# Fitting a nanobody to a RelE/ParE family toxin

The surface covered by the nanobody comprised an exposed β-strand near the target's N terminus, the helices that follow it, and the edge of a more distant loop and strand. The target was a bacterial RelE/ParE family toxin from a type II toxin-antitoxin system. All structures and binding outcomes described here were computed rather than measured.

Target sequence: MVGPGYEVEFRPEAQRDLAAQDKRVAQLVIDRIRWLAEHFDEIRPEPLRGRAWRGVFKLRAGAYRVLYTVSRERRIVSVHRVGHRKDIYRAG

Starting nanobody: EVQLVESGGGLVQTGDSLRLSCAASGSIDSFSAMAWFRQAPGKQRELVARVRFIFEIEYADFAKVRFTISRDTAKQTVYLQMSSLRPEDTAVYYCAVRGQGRTYWGQGTQVTVSS

Predicted structure:
């Protein structure tokens, strides 16, 4: 049996990031996030490198990246940032 | 501590419109959903409208045509625009926010629709 999926929540920064995207892009990214949360127990998260990014993972959505953290205890995926791969690591 | 404060309720006549607002005070850093519920006397609390995944909206059947949920991400505020109000819409309306693995509720705002 597939376990219960993870709940998804969005930090204020991620909410603004998605609101700034064209709707089709935002929906594509959200569909990938939903998929991640539904299948999280079956995937190997891709961590970011470097001490400043400890505990932060990335999800690829075409040319876009989703930066997130996860609480396995609470079964929550917390989305921190969304952006084009060229820009995502600059905006803090 | 997170508090949700509803406003905009009141006594109106059949056919009137009202706009309810819900503002979060305190720090909720992450949200999964924001919603409006209502509870009429003697009835169970029921969903009116919900926003998930930033902009995915669900309405109860009674609300689909007459009510619109919206949010202001910058202000952490959610709204319910109610049009063509009817006496059966009389209820306490509650704001709810799902975040950080918990559901937070406002104290509610009374909407009374006279015939």

Residues are numbered sequentially along each chain, not by an antibody scheme. Each substitution was made in the nanobody and compared with the current lead, the best design up to that point.

## Trial 1

Aspartate was put in place of Phe53, a CDR2 residue that rested against target Val8, Phe10, Ile30 and Arg34. Predicted affinity sank far below that of the current lead. No reliable pose emerged, probably because a small, charged side chain could not replace an aromatic ring on this largely hydrophobic patch.

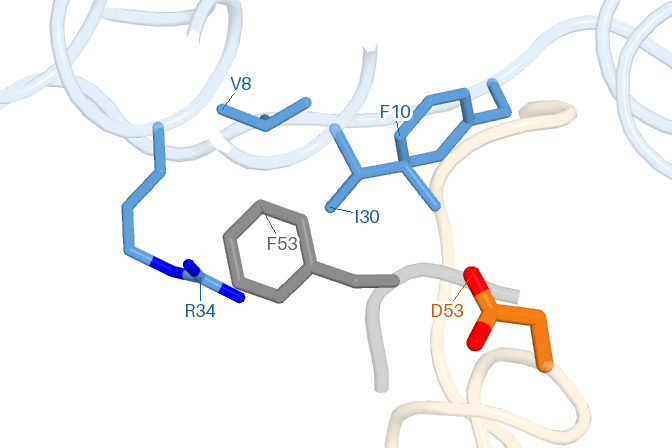
Aspartate in place of Phe53, overlaid on the earlier pose near target Val8, Phe10, Ile30 and Arg34, with the old side chain gray, the new one orange and target residues blue. The close-ups each come from a single predicted structure, whose polar contacts are dashed; a bond that most other predictions lack is treated as absent in the text.

## Trial 2

Tyrosine replaced Gly101 in CDR3, which only grazed target Glu9 and Ile76. The variant was predicted to bind far more weakly and could not be placed with confidence. The ring may have lacked room, or the loop may have needed glycine's flexibility.

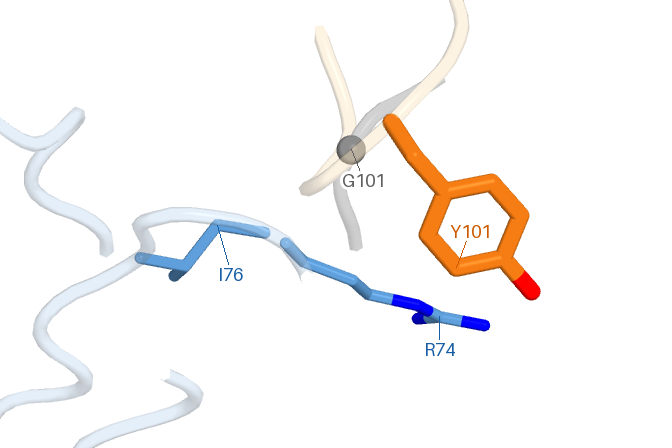
Tyrosine in place of Gly101, overlaid on the earlier pose near target Arg74 and Ile76.

## Trial 3

Alanine replaced Ser30, a CDR1 residue lying against target Glu9 and Arg11. With alanine introduced, computed affinity fell sharply. The pose became uncertain. Since only a hydroxyl had been removed, that group may have suited the charged surroundings or supported the loop.

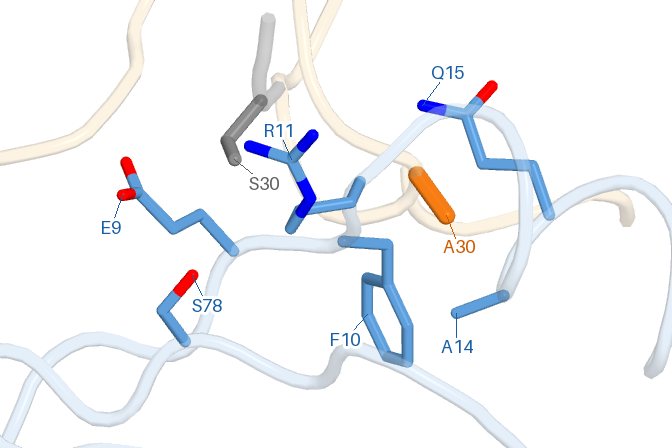
Alanine in place of Ser30, overlaid on the earlier pose near target Glu9, Phe10 and Arg11.

## Trial 4

Leucine took the place of Phe31 in CDR1, whose backbone was hydrogen-bonded to that of target Phe10. The modelled hold on the target became much looser, and no dependable pose was found. Leucine offers the same backbone groups, so the ring may have served to position the loop.

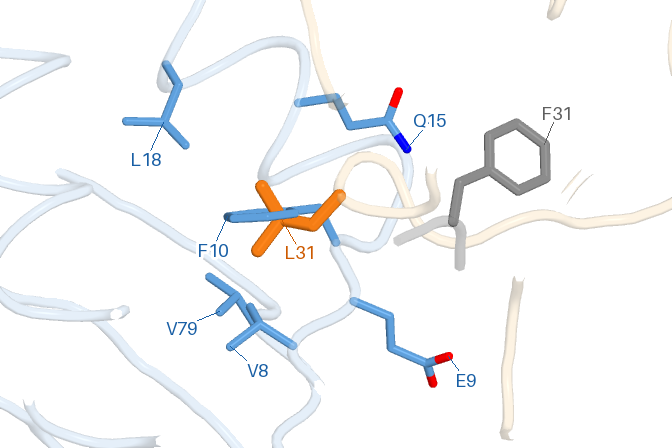
Leucine in place of Phe31, overlaid on the earlier pose near target Val8, Glu9, Phe10 and Gln15.

## Trial 5

Histidine replaced Gln100 in CDR3, which made backbone hydrogen bonds to target Glu9 and Arg74. The substitution seemed inconsequential for predicted binding and was not kept. Both bonds survived, although nanobody Phe55 lost contact with target Gln27. The glutamine side chain was apparently dispensable.

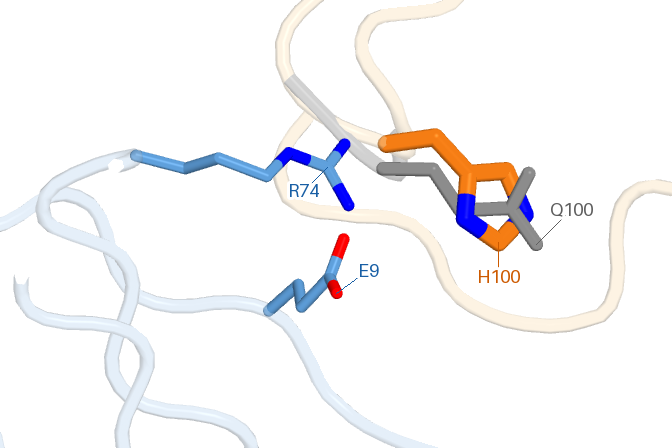
Histidine in place of Gln100, beside target Glu9 and Arg74.

## Trial 6

Glycine was tried in place of the same Gln100, the backbone partner of target Glu9 and Arg74. Its predicted binding was judged better, and the variant became the current lead.

Only the bond to Glu9 remained, but nanobody Asp29 now touched target Pro12, and nanobody Ile54 reached target Leu18. A more flexible CDR3 may have let the other loops settle against the target.

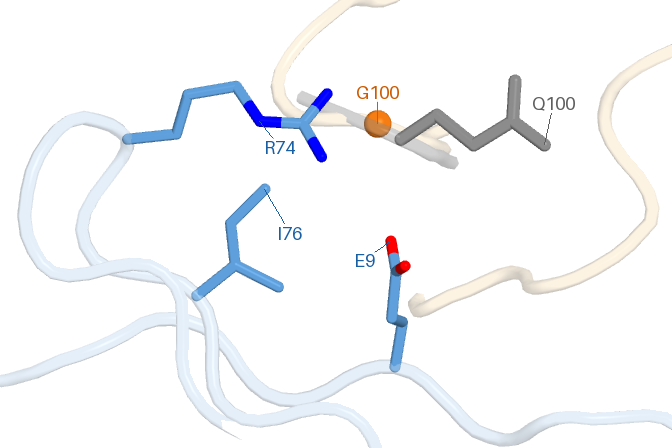
Glycine in place of Gln100, beside target Glu9, Arg74 and Ile76.

## Trial 7

Proline replaced Phe55 in CDR2, which in the current lead lay against target Leu18, Ala26 and Ile30. Predicted affinity dropped far below the lead's.

Proline merely brushed target Gln27 and Ile30. Nanobody Asp29 traded its contact with target Pro12 for a salt bridge to Arg11, while nanobody Phe53 and Ile54 lost target Val8 and Phe10, respectively. The short, rigid residue probably both underfilled the site and distorted the loop.

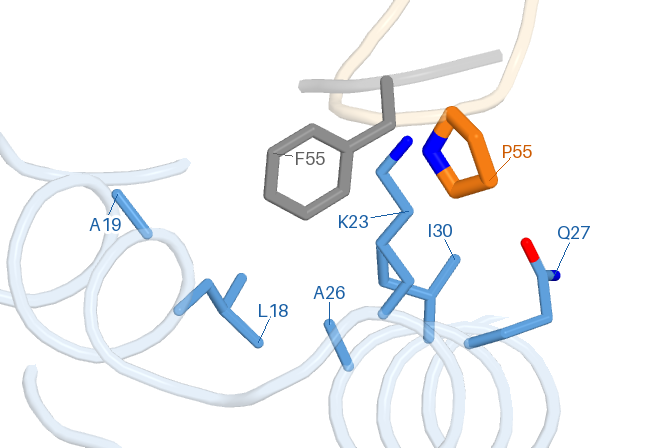
Proline in place of Phe55, near target Leu18, Ala26, Gln27 and Ile30.

## Trial 8

Aspartate replaced Ser30, between target Glu9 and Arg11. Compared with the current lead, the variant was expected to bind far more weakly.

The carboxylate formed a salt bridge with Arg11 but also sat close to the negative Glu9, and framework Thr73 lost contact with target Gln15. Repulsion may have outweighed the new attraction.

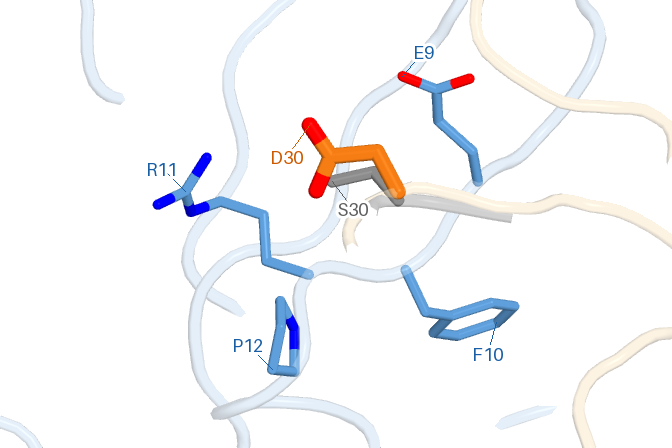
Aspartate in place of Ser30, beside target Glu9 and Arg11.

## Trial 9

Isoleucine was put in place of Phe55, the ring against target Leu18, Ala26 and Ile30. Computed affinity rose, and the substitution joined Gly100 in the current lead.

Isoleucine packed against target Ala26, Gln27 and Ile30. Nanobody Asp29 gained a backbone hydrogen bond to target Gln15, while nanobody Ser32 stopped packing against target Glu7. A compact, branched hydrophobic group seemed to fit this helix face better than a flat ring.

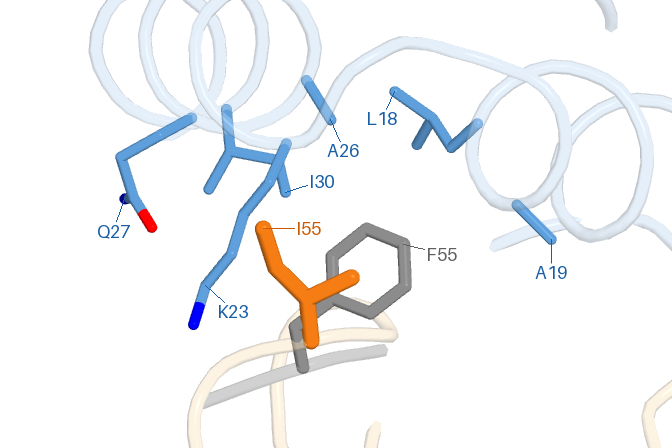
Isoleucine in place of Phe55, near target Leu18, Ala26, Gln27 and Ile30.

## Trial 10

Aspartate replaced the new Ile55, which covered target Ala26, Gln27 and Ile30. The predicted grip was far looser.

Aspartate scarcely reached Gln27 and Ile30. Despite some new packing elsewhere, nanobody Asp29 lost its contacts with target Pro12 and Gln15, and nanobody Glu56 lost its hydrogen bond to Gln27. A charged group was probably a poor partner for the nonpolar Ala26 and Ile30.

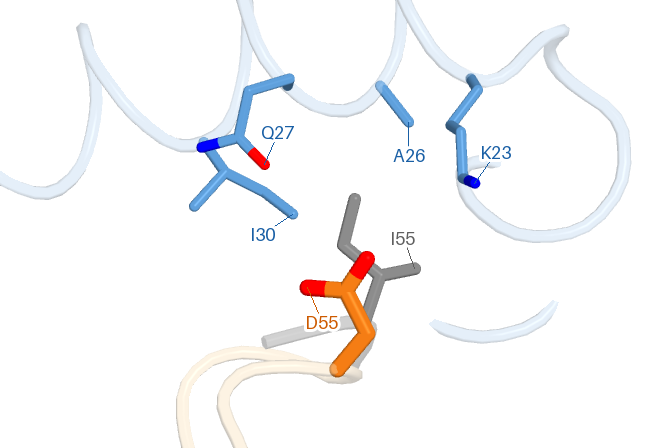
Aspartate in place of Ile55, near target Ala26, Gln27 and Ile30.

## Trial 11

Tyrosine replaced Glu56 in CDR2, which hydrogen-bonded to target Gln27 and formed a salt bridge with Arg34, though it lay near the like-charged Asp31. The substitution appeared strongly unfavorable to predicted binding.

Tyrosine hydrogen-bonded to Gln27 and Asp31 and packed against target Ile30 and Arg34. However, the salt bridge was gone, and nanobody Ile55 lost contact with target Ala26. These losses presumably mattered more than the added contacts and the relief of repulsion.

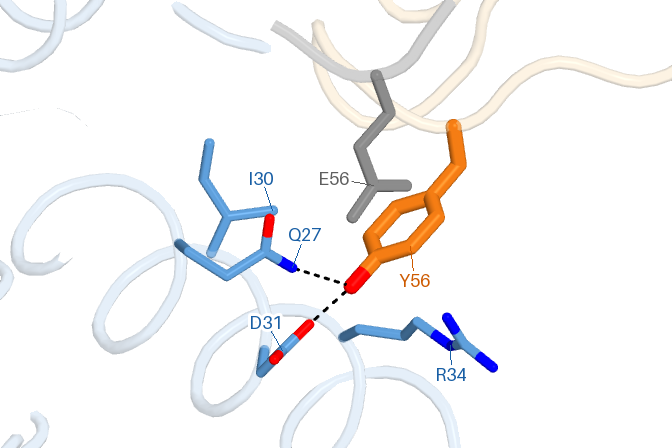
Tyrosine in place of Glu56, beside target Gln27, Ile30, Asp31 and Arg34.

## Trial 12

Arginine took the place of Gly99 in CDR3, which made only glancing contact with target Glu9. The variant's computed binding was judged worse.

Arginine formed no salt bridge and still only grazed Glu9. CDR1 contacts shifted: Ser30 gained a hydrogen bond to Glu9, but Asp29 and Ser32 lost theirs to target Gln15 and Glu7. The added bulk may have disturbed the neighboring loop.

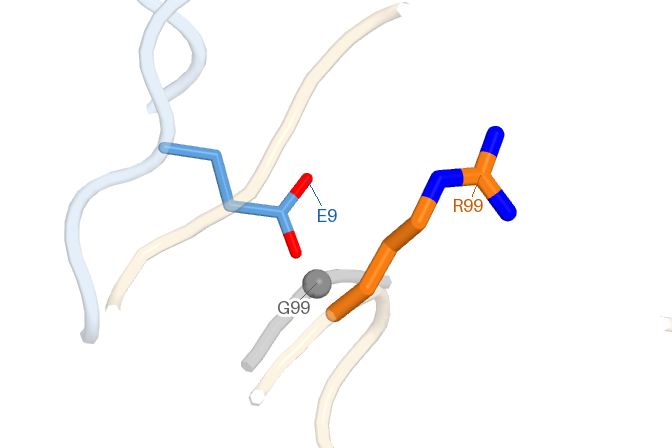
Arginine in place of Gly99, near target Glu9.

## Trial 13

Leucine replaced its isomer Ile55, which touched target Ala26, Gln27 and Ile30. Predicted affinity slipped below that of the current lead.

Of these three contacts, leucine kept only Ile30, although nanobody Ser32 again packed against target Glu7. Hydrophobicity alone seemed insufficient, and isoleucine's branch nearer the backbone probably matched the helix better.

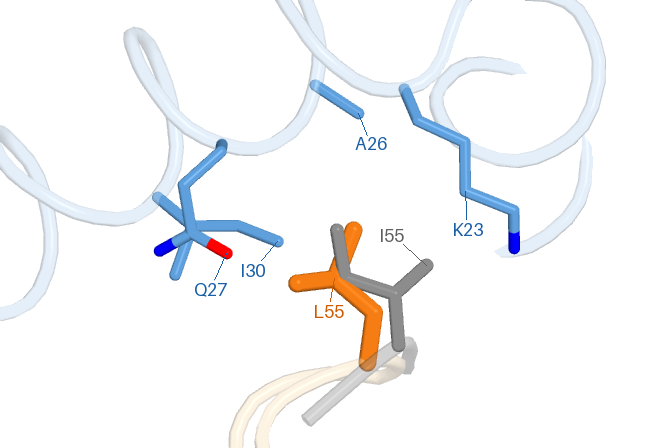
Leucine in place of Ile55, near target Ala26, Gln27 and Ile30.

## Trial 14

Valine was put in place of Ile54, a CDR2 residue nestled against target Phe10, Gln15 and Leu18. The variant was predicted to bind more tightly and became the current lead.

Valine kept all three contacts with one carbon fewer. Nanobody Ser32 regained its packing against target Glu7, while nanobody Ile55 lost contact with target Gln27. The smaller side chain may have eased crowding, though the contacts gave no clear explanation.

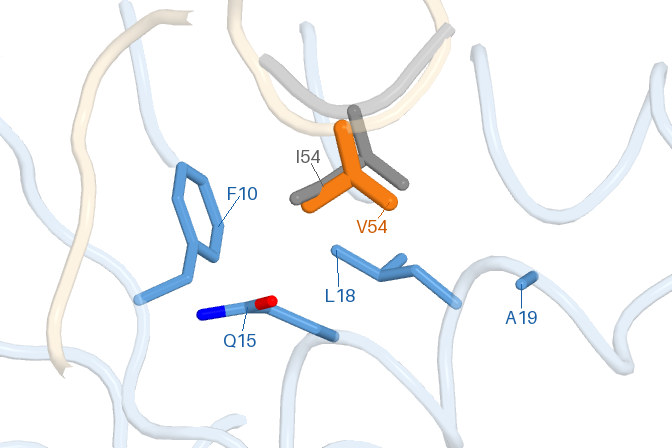
Valine in place of Ile54, beside target Phe10, Gln15 and Leu18.

## Trial 15

Valine replaced Gly100, which in the current lead made backbone hydrogen bonds to both target Glu9 and Arg74. With valine present, modelled affinity fell steeply.

The bond to Arg74 disappeared, as did those from nanobody Asp29 and Gln76 to target Gln15. Since the larger glutamine and histidine had been tolerated, the likely difficulty was valine's β-branching, which restricts the backbone.

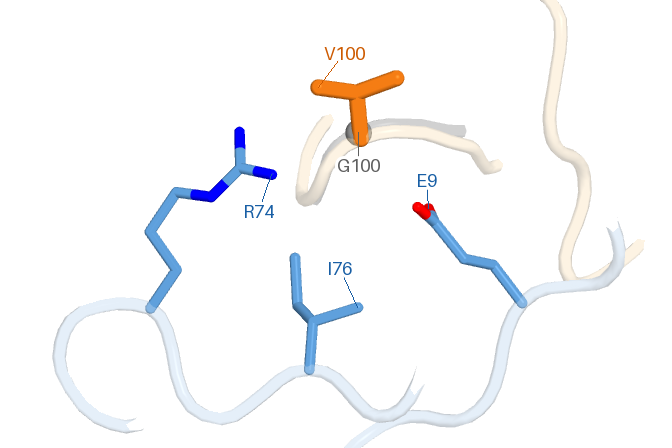
Valine in place of Gly100, near target Glu9, Arg74 and Ile76.

## Trial 16

Methionine replaced Ser30, still lying against target Glu9 and Arg11. The predicted hold on the target loosened.

Methionine kept both contacts and added one with target Phe10. Together with the alanine and aspartate results, this suggested a preference for a small, neutral, polar side chain that extra packing could not make up for.

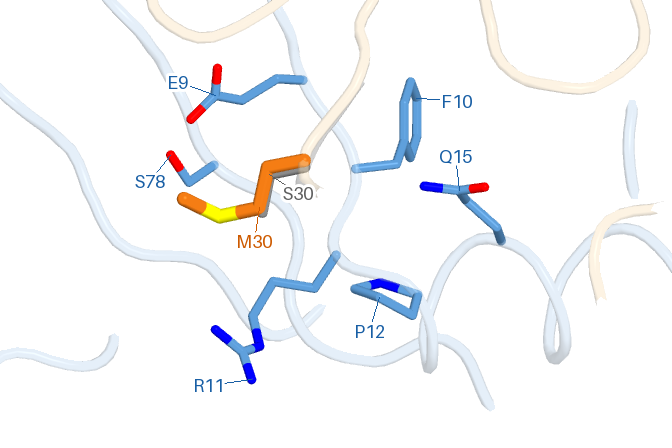
Methionine in place of Ser30, beside target Glu9, Phe10 and Arg11.

## Trial 17

Threonine took the place of Arg98 in CDR3, which packed against target Glu7 and formed a salt bridge with it. The substitution appeared unfavorable to computed binding.

Threonine hardly reached Glu7, and nanobody Ser32 also lost its packing there. The site probably needed arginine's length and positive charge.

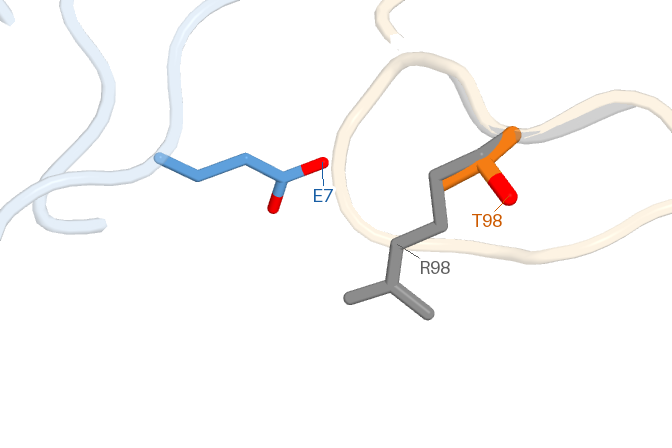
Threonine in place of Arg98, near target Glu7.

## The final design

The best design came from trial 14 and carried valine in place of Ile54, isoleucine in place of Phe55 and glycine in place of Gln100. It was predicted to bind far better than the starting nanobody, with a confidently modelled interface.

Final nanobody: EVQLVESGGGLVQTGDSLRLSCAASGSIDSFSAMAWFRQAPGKQRELVARVRFVIEIEYADFAKVRFTISRDTAKQTVYLQMSSLRPEDTAVYYCAVRGGGRTYWGQGTQVTVSS

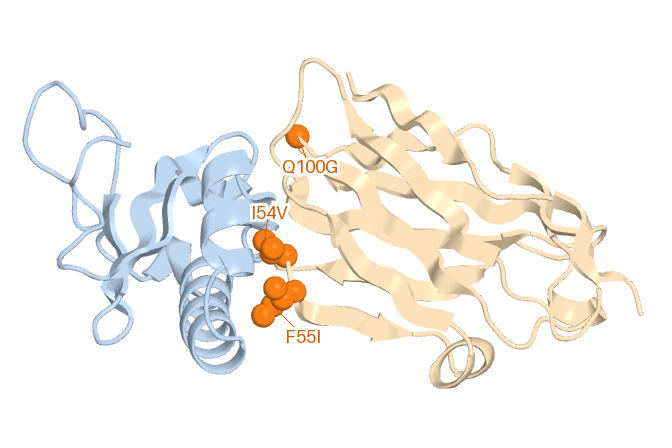
The whole final complex, with the target pale blue, the nanobody pale orange and the side chains that differ from the start as orange spheres.

## What the target asked of a binder

The predictions favored a closely fitted hydrophobic CDR2: aromatic Phe53 against target Val8, Phe10 and Ile30, small Val54 against Phe10 and Leu18, and β-branched Ile55 against Ala26 and Ile30. Salt bridges flanked this core, from nanobody Glu56 to target Arg34 and from nanobody Arg98 to target Glu7.

Along the target's strand, the models favored a small hydroxyl side chain at nanobody position 30, phenylalanine at 31, and glycines at 99 to 101. Hydrogen bonds ran from the backbones of nanobody Phe31 and Gly100 to target Phe10 and Glu9, respectively. Nanobody Asp29, Ser32, Arg71, Thr73 and Gln76 also made contacts but were never varied.

The changes to avoid, by these predictions, were negative charge at nanobody positions 30, 53 or 55, proline or leucine at 55, bulk at 99 or 101, β-branching at 100, and loss of either salt bridge. Fit appeared to matter more than size, since every retained substitution made a side chain smaller.